# Mutating a minibinder against D,D-heptose 1,7-bisphosphate phosphatase

The starting design is a 63-residue minibinder that rests its first two helices against a helix of bacterial D,D-heptose 1,7-bisphosphate phosphatase. Nothing here is measured: every structure and every effect on binding is predicted.

Target sequence: MPRPALFLDRDGIVNVDHGYVYRIEDFTFVDGILALCRHFHAAGWPLVVVTNQSGIARGYYGEAEFGALTAWMCARFAAAGAPLAGVYHCPHHPDASGPLGIDCMCRKPRPGLIVQAARDLDLDLGRSVLVGDKARDVEAARRAGIGSAWLVSDDGAEIGACAPDAVFASVERLVAAFALSTPTGHPAGAP

Starting design: QVKMKEKFKSKEQAKKLAEILKKITKDDPETKKAILKFLRDQAKLAKTKLQKEGVELVVKLLS

Here is the predicted structure of the unmutated complex.
């Protein structure tokens, strides 16, 4: 039976976004993210990271560097009791000059990473939740048919650029809202 | 053929990944242990022989 999943952006949701984070020493978990993930994992939801990694196309780091950080991150999630079911990334950017400078199907707001994860992991997207910090994350969720897209942002321009089903100022605020309810894809007091 | 390119890239990527992981985990045995456990679990879950061999090579080189 297809299960609902919790889809997560990486930069800004899992880790603090310092721009092109590819080294462990620059990777800081966002406060509350591991607790949020434990709640969904305990409810039987696969946890899936979907991330644009245009730094690869721009030549700032490669697939091996991304893979090493990802292996470390996944080990940390597992040790925290919230193992990830998958990590999906887009290495492309249309403005890059090298071979990764293509107009791909996987770079958000296109839904390719989400669709691939649903295919690989047998997920029910209509019952799934996406948490992102950019309008492009919400749009990718909409295009993929994810049932609920939650935006973590205090930037009025970002909030105004999309139609999220819920908005939280931070992951910690999202966790606090969810602590008053069971993991059902809806925070406490949400419509 | 796509298969031959994937096998060649997989081995080179596995060697480079292992080198980075060695540097990251030098003098950090708890992180090394956690990464090795994660990689061994991934090898058990691998859906293709090529994926499994790549992950097992990383485990071997990191060990």
């Amino acid at each position: 039976m297809p299960r609902p999943a919790l889809f997560l952006d990486r930069d800004g949701i899992v880790n603090v976004d310092h721009g092109y984070v590819y080294r462990i020493e620059d990777f800081t978990f966002v406060d509350g993210i591991l607790a949020l993930c434990r709640h969904f994992h305990a409810a039987g939801w696969p946890l899936v990271v979907v991330t644009n990694q245009s730094g690869i196309a721009r030549g700032y780091y490669g697939e091996a560097e991304f893979g090493a950080l990802t292996a470390w991150m996944c080990a940390r999630f597992a040790a925290a009791g919230a193992p990830l079911a998958g990590v999906y990334h887009c290495p492309h950017h249309p403005d890059a000059s090298g071979p990764l400078g293509i107009d791909c199907m996987c770079r958000k707001p296109r839904p390719g990473l989400i669709v691939q994860a649903a295919r690989d992991l047998d997920l029910d997207l209509g019952r799934s939740v996406l948490v992102g910090d950019k309008a492009r994350d919400v749009e990718a969720a909409r295009r993929a048919g994810i049932g609920s897209a939650w935006l973590v942002s205090d930037d009025g321009a970002e909030i105004g650029a999309c139609a999220p089903d819920a908005v939280f100022a931070s992951v910690e605020r999202l966790v606090a809202a969810f602590a008053l309810s069971t993991p059902t894809g809806h925070p406490a007091g949400a419509p | 053929q796509v298969k031959m390119k994937e096998k060649f890239k997989s081995k080179e990527q596995a060697k480079k990944l292992a080198e980075i992981l060695k540097k990251i985990t030098k003098d950090d045995p708890e992180t090394k242990k956690a990464i090795l456990k994660f990689l061994r679990d991934q090898a058990k879950l691998a859906k293709t022989k090529l994926q499994k061999e790549g992950v097992e090579l990383v485990v071997k080189l990191l060990s």

On binder helix 1, L17, I20 and L21 cover a patch of small target residues, A64, G67 and A68. Binder K16 forms a salt bridge with target E65, and binder I24 meets the target's own I24. From helix 2, binder A34, I35 and F38 lie against target A71, W72, C74 and A75.

Each mutant is made from the best design so far, the incumbent, and compared with it.

## 1. K7L

Problem: Is K7L a favourable change for binding the target?

Solution: Yes, it is predicted to be favourable. In this binder loop, lysine has no lasting contact, whereas leucine grazes target E63 and G67. A nonpolar side chain may settle more easily beside the target helix, though such light contact is thin evidence. K7L is kept.

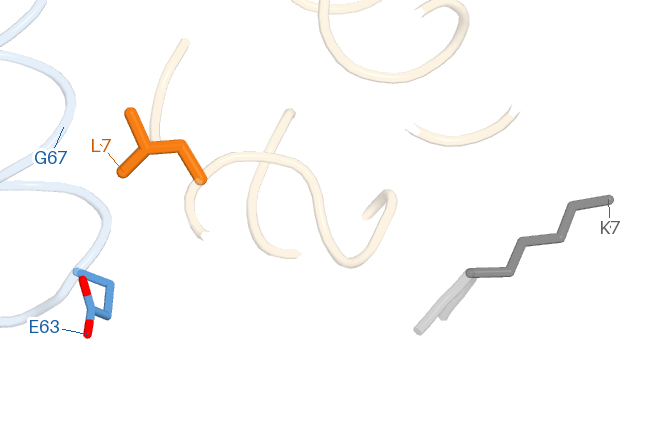
K7L near target E63 and G67, with the old binder overlaid on the new pose, the old side chain gray, the new one orange and target residues blue. Dashes in these pictures mark polar contacts in a single prediction; the description keeps to bonds found in a majority of the models.

## 2. Q13I

Problem: Suppose the budget covers only mutants that improve binding. Does Q13I qualify?

Solution: It doesn't; predicted binding is flat. Glutamine and isoleucine both merely brush target A64 from helix 1, so the extra hydrophobic surface probably goes unused. Q13 stays.

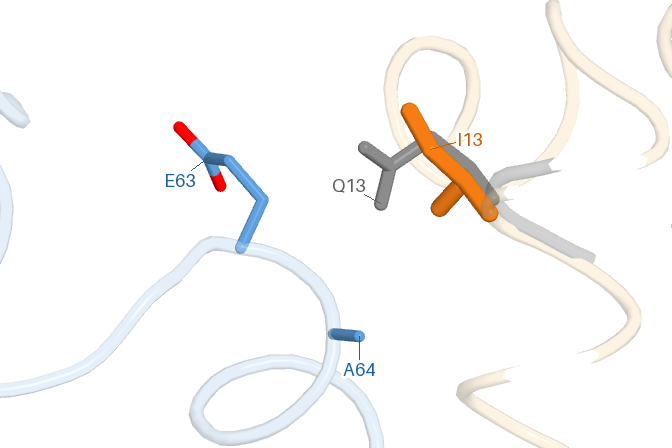
Q13I beside target E63 and A64.

## 3. L17M

Problem: Does the L17M mutant bind more tightly than the incumbent?

Solution: Yes, it is predicted to bind more tightly. Methionine keeps leucine's contacts with target G67 and A68 and also reaches A64. Elsewhere on helix 1, binder I24 gains target W72, while I20 gives up target A64. An unbranched, flexible chain plausibly follows this shallow surface more closely. L17M is carried forward.

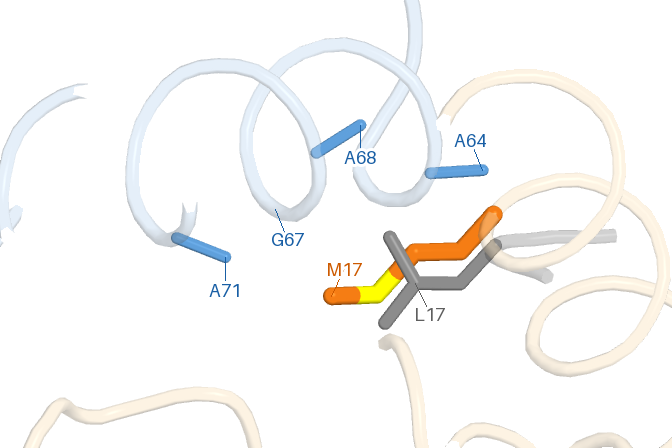
L17M with target A64, G67, A68 and A71.

## 4. I35Q

Problem: Would I35Q bind better or worse than the incumbent?

Solution: Worse, by prediction. Isoleucine on helix 2 sits against target A71 and W72, and glutamine trades that packing for a hydrogen bond to the A71 backbone. The binder moves, bringing its K5 onto target Y88 and its F38 onto target A75, but taking L7 off target E63. These gains apparently cannot repay the lost hydrophobic contact. I35 stays.

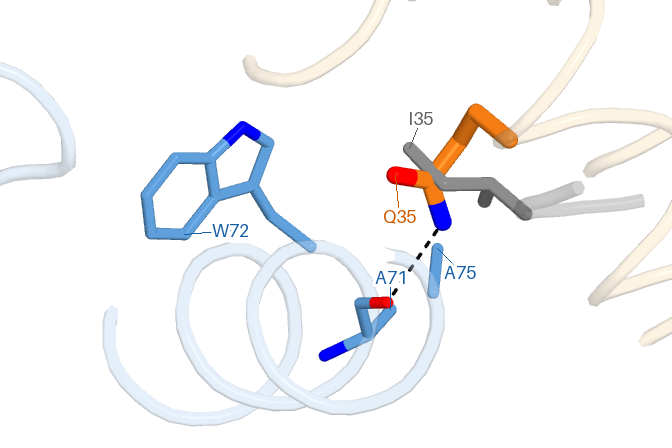
I35Q with target A71, W72 and A75.

## 5. M17K

Problem: Could you say whether M17K favours binding?

Solution: It is predicted to be unfavourable. Lysine still covers target G67 and A68 but misses A64. The binder repositions, losing the backbone hydrogen bond from its K3 to target V87 and the contact of its L7 with target E63. Placing a charge on this nonpolar patch likely costs hydration without supplying a partner. M17 remains.

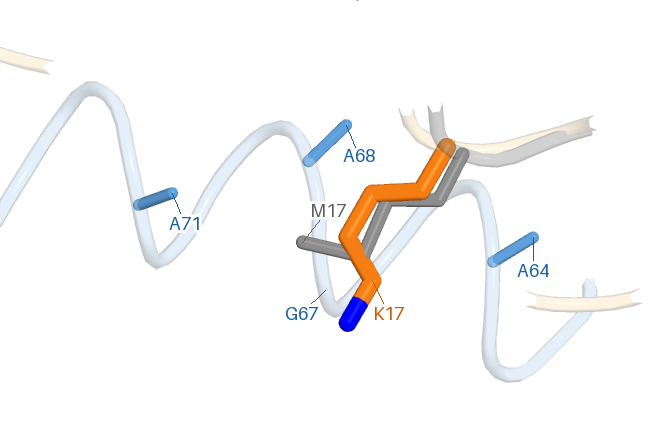
M17K facing target A64, G67, A68 and A71.

## 6. E6K

Problem: If only improved binding earns a place, does E6K qualify?

Solution: No, computed binding is level. Either loop residue only skims target E63, and lysine also skims target H89, so reversing the charge yields no salt bridge. Binder I20 regains target A64, while binder K3 loses its backbone bond to target V87 and binder I24 leaves target W72. The incumbent keeps E6.

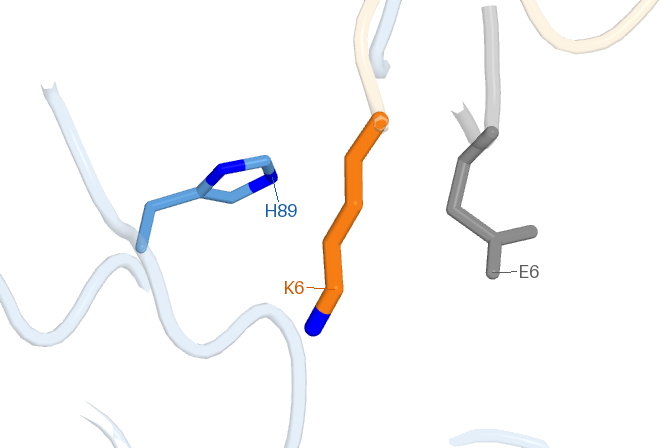
E6K near target H89, with the old binder overlaid on the new pose.

## 7. K3H

Problem: Does K3H hold the target more tightly than the incumbent does?

Solution: Yes, modelled binding is tighter. Lysine in this loop leans on target Y88 and pairs backbone to backbone with target V87. Histidine drops the Y88 contact but extends the pairing to target A85. Since these are main-chain hydrogen bonds, the side chain probably helps indirectly, by letting the loop align with the target strand. K3H joins the incumbent.

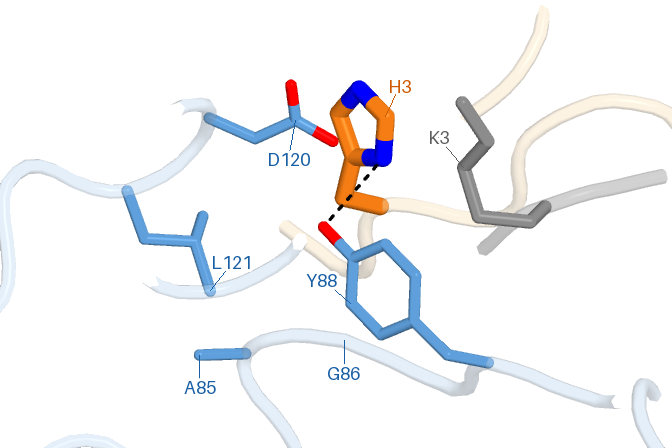
K3H with target A85, G86, Y88, D120 and L121, the old binder superimposed on the new pose.

## 8. M17F

Problem: Is binding better or worse with M17F?

Solution: It is expected to be worse. Phenylalanine covers the same target A64, G67 and A68. Binder L7 and I20 gain target A64, and binder Q1 pairs with the backbone of target A85. However, binder K16 loses its salt bridge to target E65, and binder I24 loses target W72. The rigid ring may keep helix 1 from seating as before. M17 is retained.

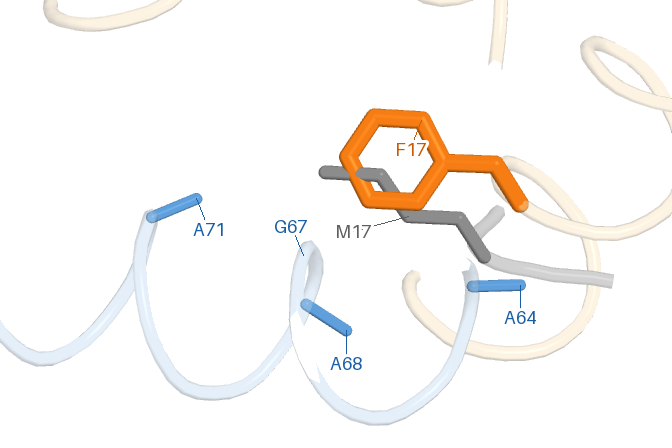
M17F over target A64, G67, A68 and A71.

## 9. K5N

Problem: Does K5N count as a favourable mutation?

Solution: Yes, and the predicted gain is large. Lysine in the binder loop hardly reaches target Q116. Asparagine rests on target Y88 and hydrogen-bonds to the backbone of target H89, while binder Q13 comes against target E63. A short amide seems well sized to fasten the loop to the strand. K5N is adopted.

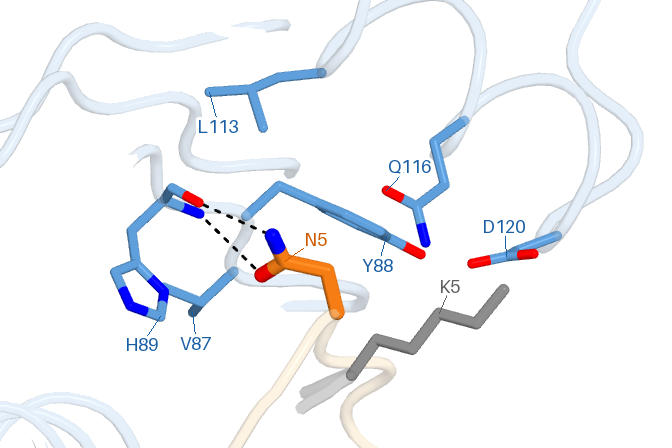
K5N among target V87, Y88, H89 and Q116.

## 10. T31L

Problem: On a budget reserved for stronger binders, does T31L make the cut?

Solution: It doesn't; expected binding holds steady. Threonine on helix 2 is only at the edge of target W72, and leucine packs against it, but binder I35 loses that tryptophan and A34 loses target A75. With further contacts gained and lost elsewhere, this looks like an even exchange. T31 stays.

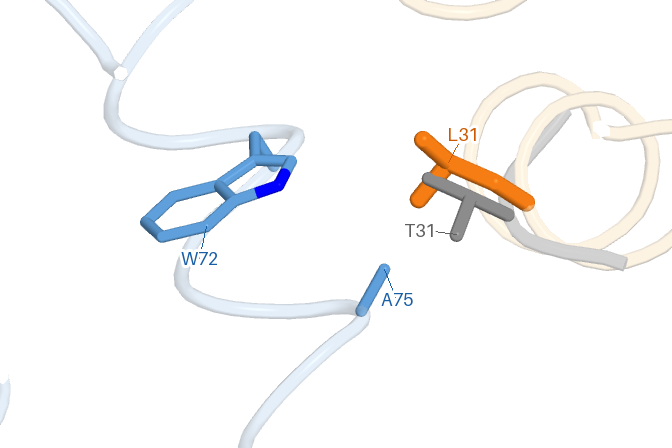
T31L beside target W72 and A75.

## 11. M4Y

Problem: Is the M4Y mutant a tighter binder than the incumbent?

Solution: No, predicted binding is weaker. Methionine in the loop contacts target T70, and tyrosine adds target F66 and G67. The contacts do not explain the loss, though a bulky ring with a hydroxyl may be awkward to accommodate here. M4 remains.

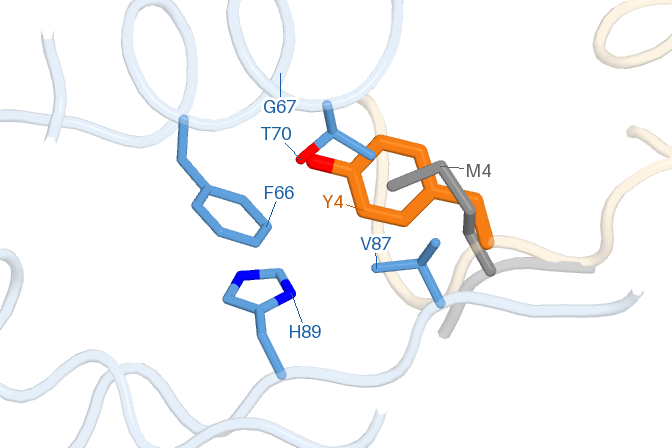
M4Y with target F66, G67, T70, V87 and H89.

## 12. H3W

Problem: Would H3W fare better or worse than the incumbent?

Solution: Neither; it is predicted to bind about as well. Histidine pairs through its backbone with target A85 and V87 and touches target L121. Tryptophan instead lies across target G67, T70, A71 and V87, and the binder shifts. Its Q1 hydrogen-bonds to the target backbone at L84 and V87, its V2 moves from target C74 and G86 to Y88, and its M4 leaves target T70. The new arrangement seems only to compensate for the old. H3 is kept.

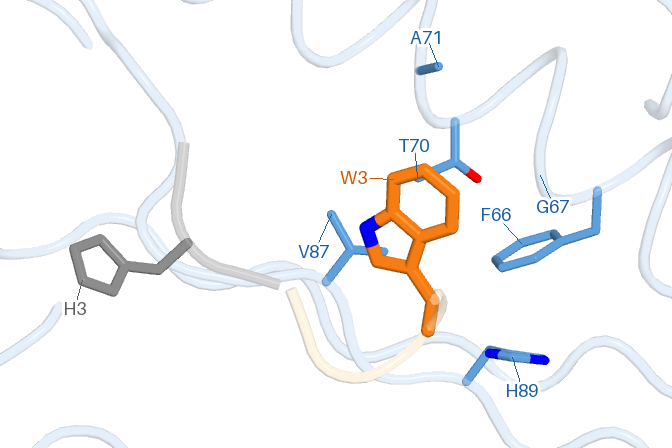
H3W with target G67, T70, A71 and V87, the old binder overlaid on the new pose.

## 13. V55W

Problem: Is V55W favourable for binding the target?

Solution: Yes, the computed effect is favourable. Neither residue makes lasting target contact from this position on helix 3, so direct contact cannot explain it. In the binder loop, M4 gains target V87, and L7 gains target E63 and G67, which suggests an indirect effect through the binder's fold. V55W is carried forward.

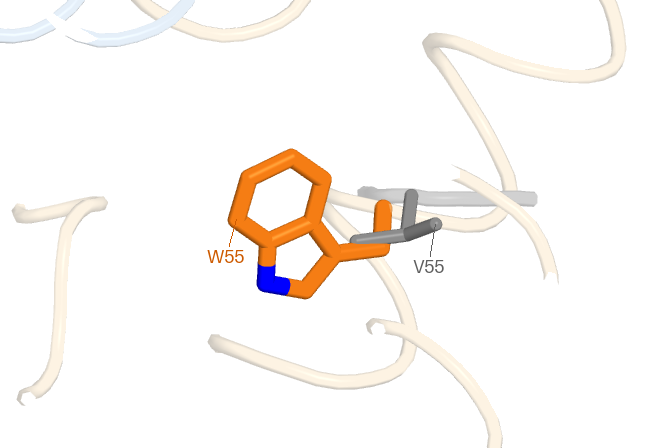
V55W, with no target residue near enough to be drawn.

## 14. L7I

Problem: Only mutants that raise affinity can be funded. Does L7I qualify?

Solution: No, predicted affinity is about the same. Leucine now contacts target E63, F66 and G67, while isoleucine keeps only E63. Aliphatic character may matter more at this loop position than exact shape. L7 stays.

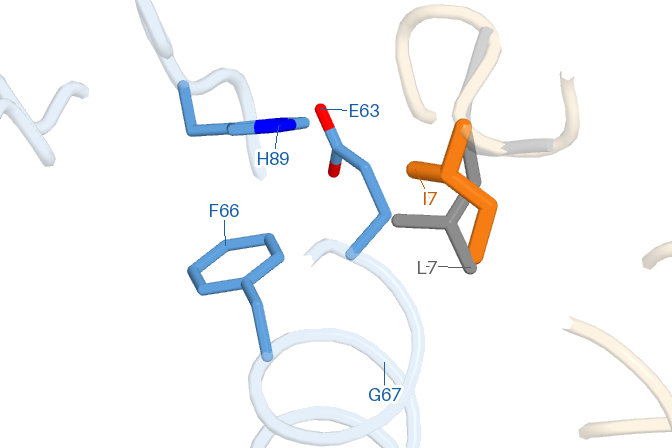
L7I near target E63, F66, G67 and H89.

## 15. M17Y

Problem: Does M17Y bind the target more tightly than the incumbent?

Solution: No, predicted binding is far weaker. Tyrosine retains target A64, G67 and A68 and adds a hydrogen bond to the G67 backbone. Binder I20 and I24 gain packing, and binder K47 forms a salt bridge with target D120, so the contacts alone do not account for the drop. Considered with phenylalanine and lysine, the result suggests that this site dislikes both rigid bulk and polarity, which tyrosine combines. M17 remains.

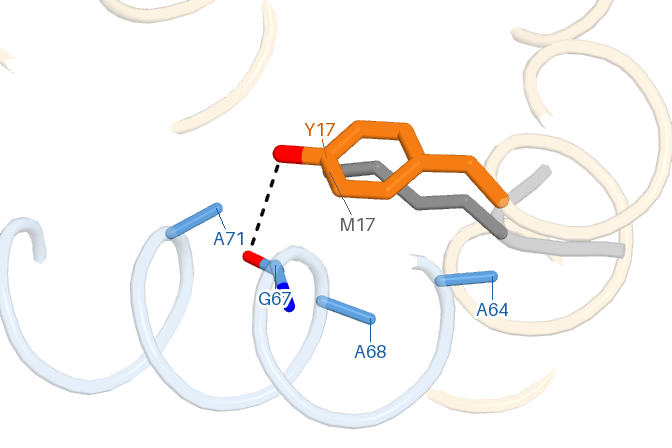
M17Y against target A64, G67, A68 and A71.

## 16. V2I

Problem: Would V2I bind better or worse than the incumbent?

Solution: Neither; modelled binding is essentially unchanged. Valine in the loop already covers target C74 and G86. Isoleucine adds target A85, and binder H3 gains target D120, but the additions apparently contribute little. V2 stays.

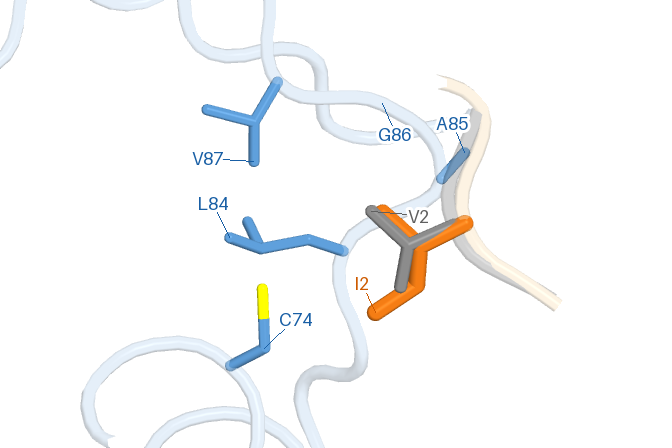
V2I with target C74, A85 and G86.

## What this target wants

The best design overall carries K3H/K5N/K7L/L17M/V55W. It has a confidently modelled interface and is predicted to bind far better than the start.

Final design: QVHMNELFKSKEQAKKMAEILKKITKDDPETKKAILKFLRDQAKLAKTKLQKEGWELVVKLLS

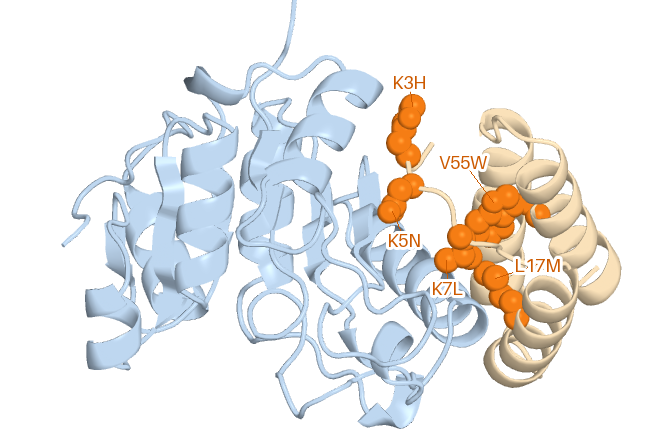
The final complex, with the target pale blue, the binder pale orange and side chains that differ from the start as orange spheres.

The predictions favour a binder that engages both the target helix spanning E63 to A75 and the neighbouring strand. Along the strand, they favour backbone pairing of binder H3 with target A85 and V87, and especially a short amide at position 5, which rests on target Y88 and hydrogen-bonds to H89. Moderately sized nonpolar residues at binder positions 2, 4 and 7 supply the surrounding packing.

Along the helix, they favour flexible, nonpolar methionine at position 17 over target A64, G67 and A68, and a hydrophobic residue at 35 against target A71 and W72. Binder I20, L21, I24, A34 and F38 complete this surface, and salt bridges join binder K9 and K16 to target E63 and E65, though none of these positions is varied. Tryptophan at 55 appears to help from a distance.

The predictions argue against charge or aromatic rings at binder position 17, glutamine at 35 and tyrosine at 4. They also give no automatic reward for extra contacts: a side chain can touch more of the target and still lower predicted affinity.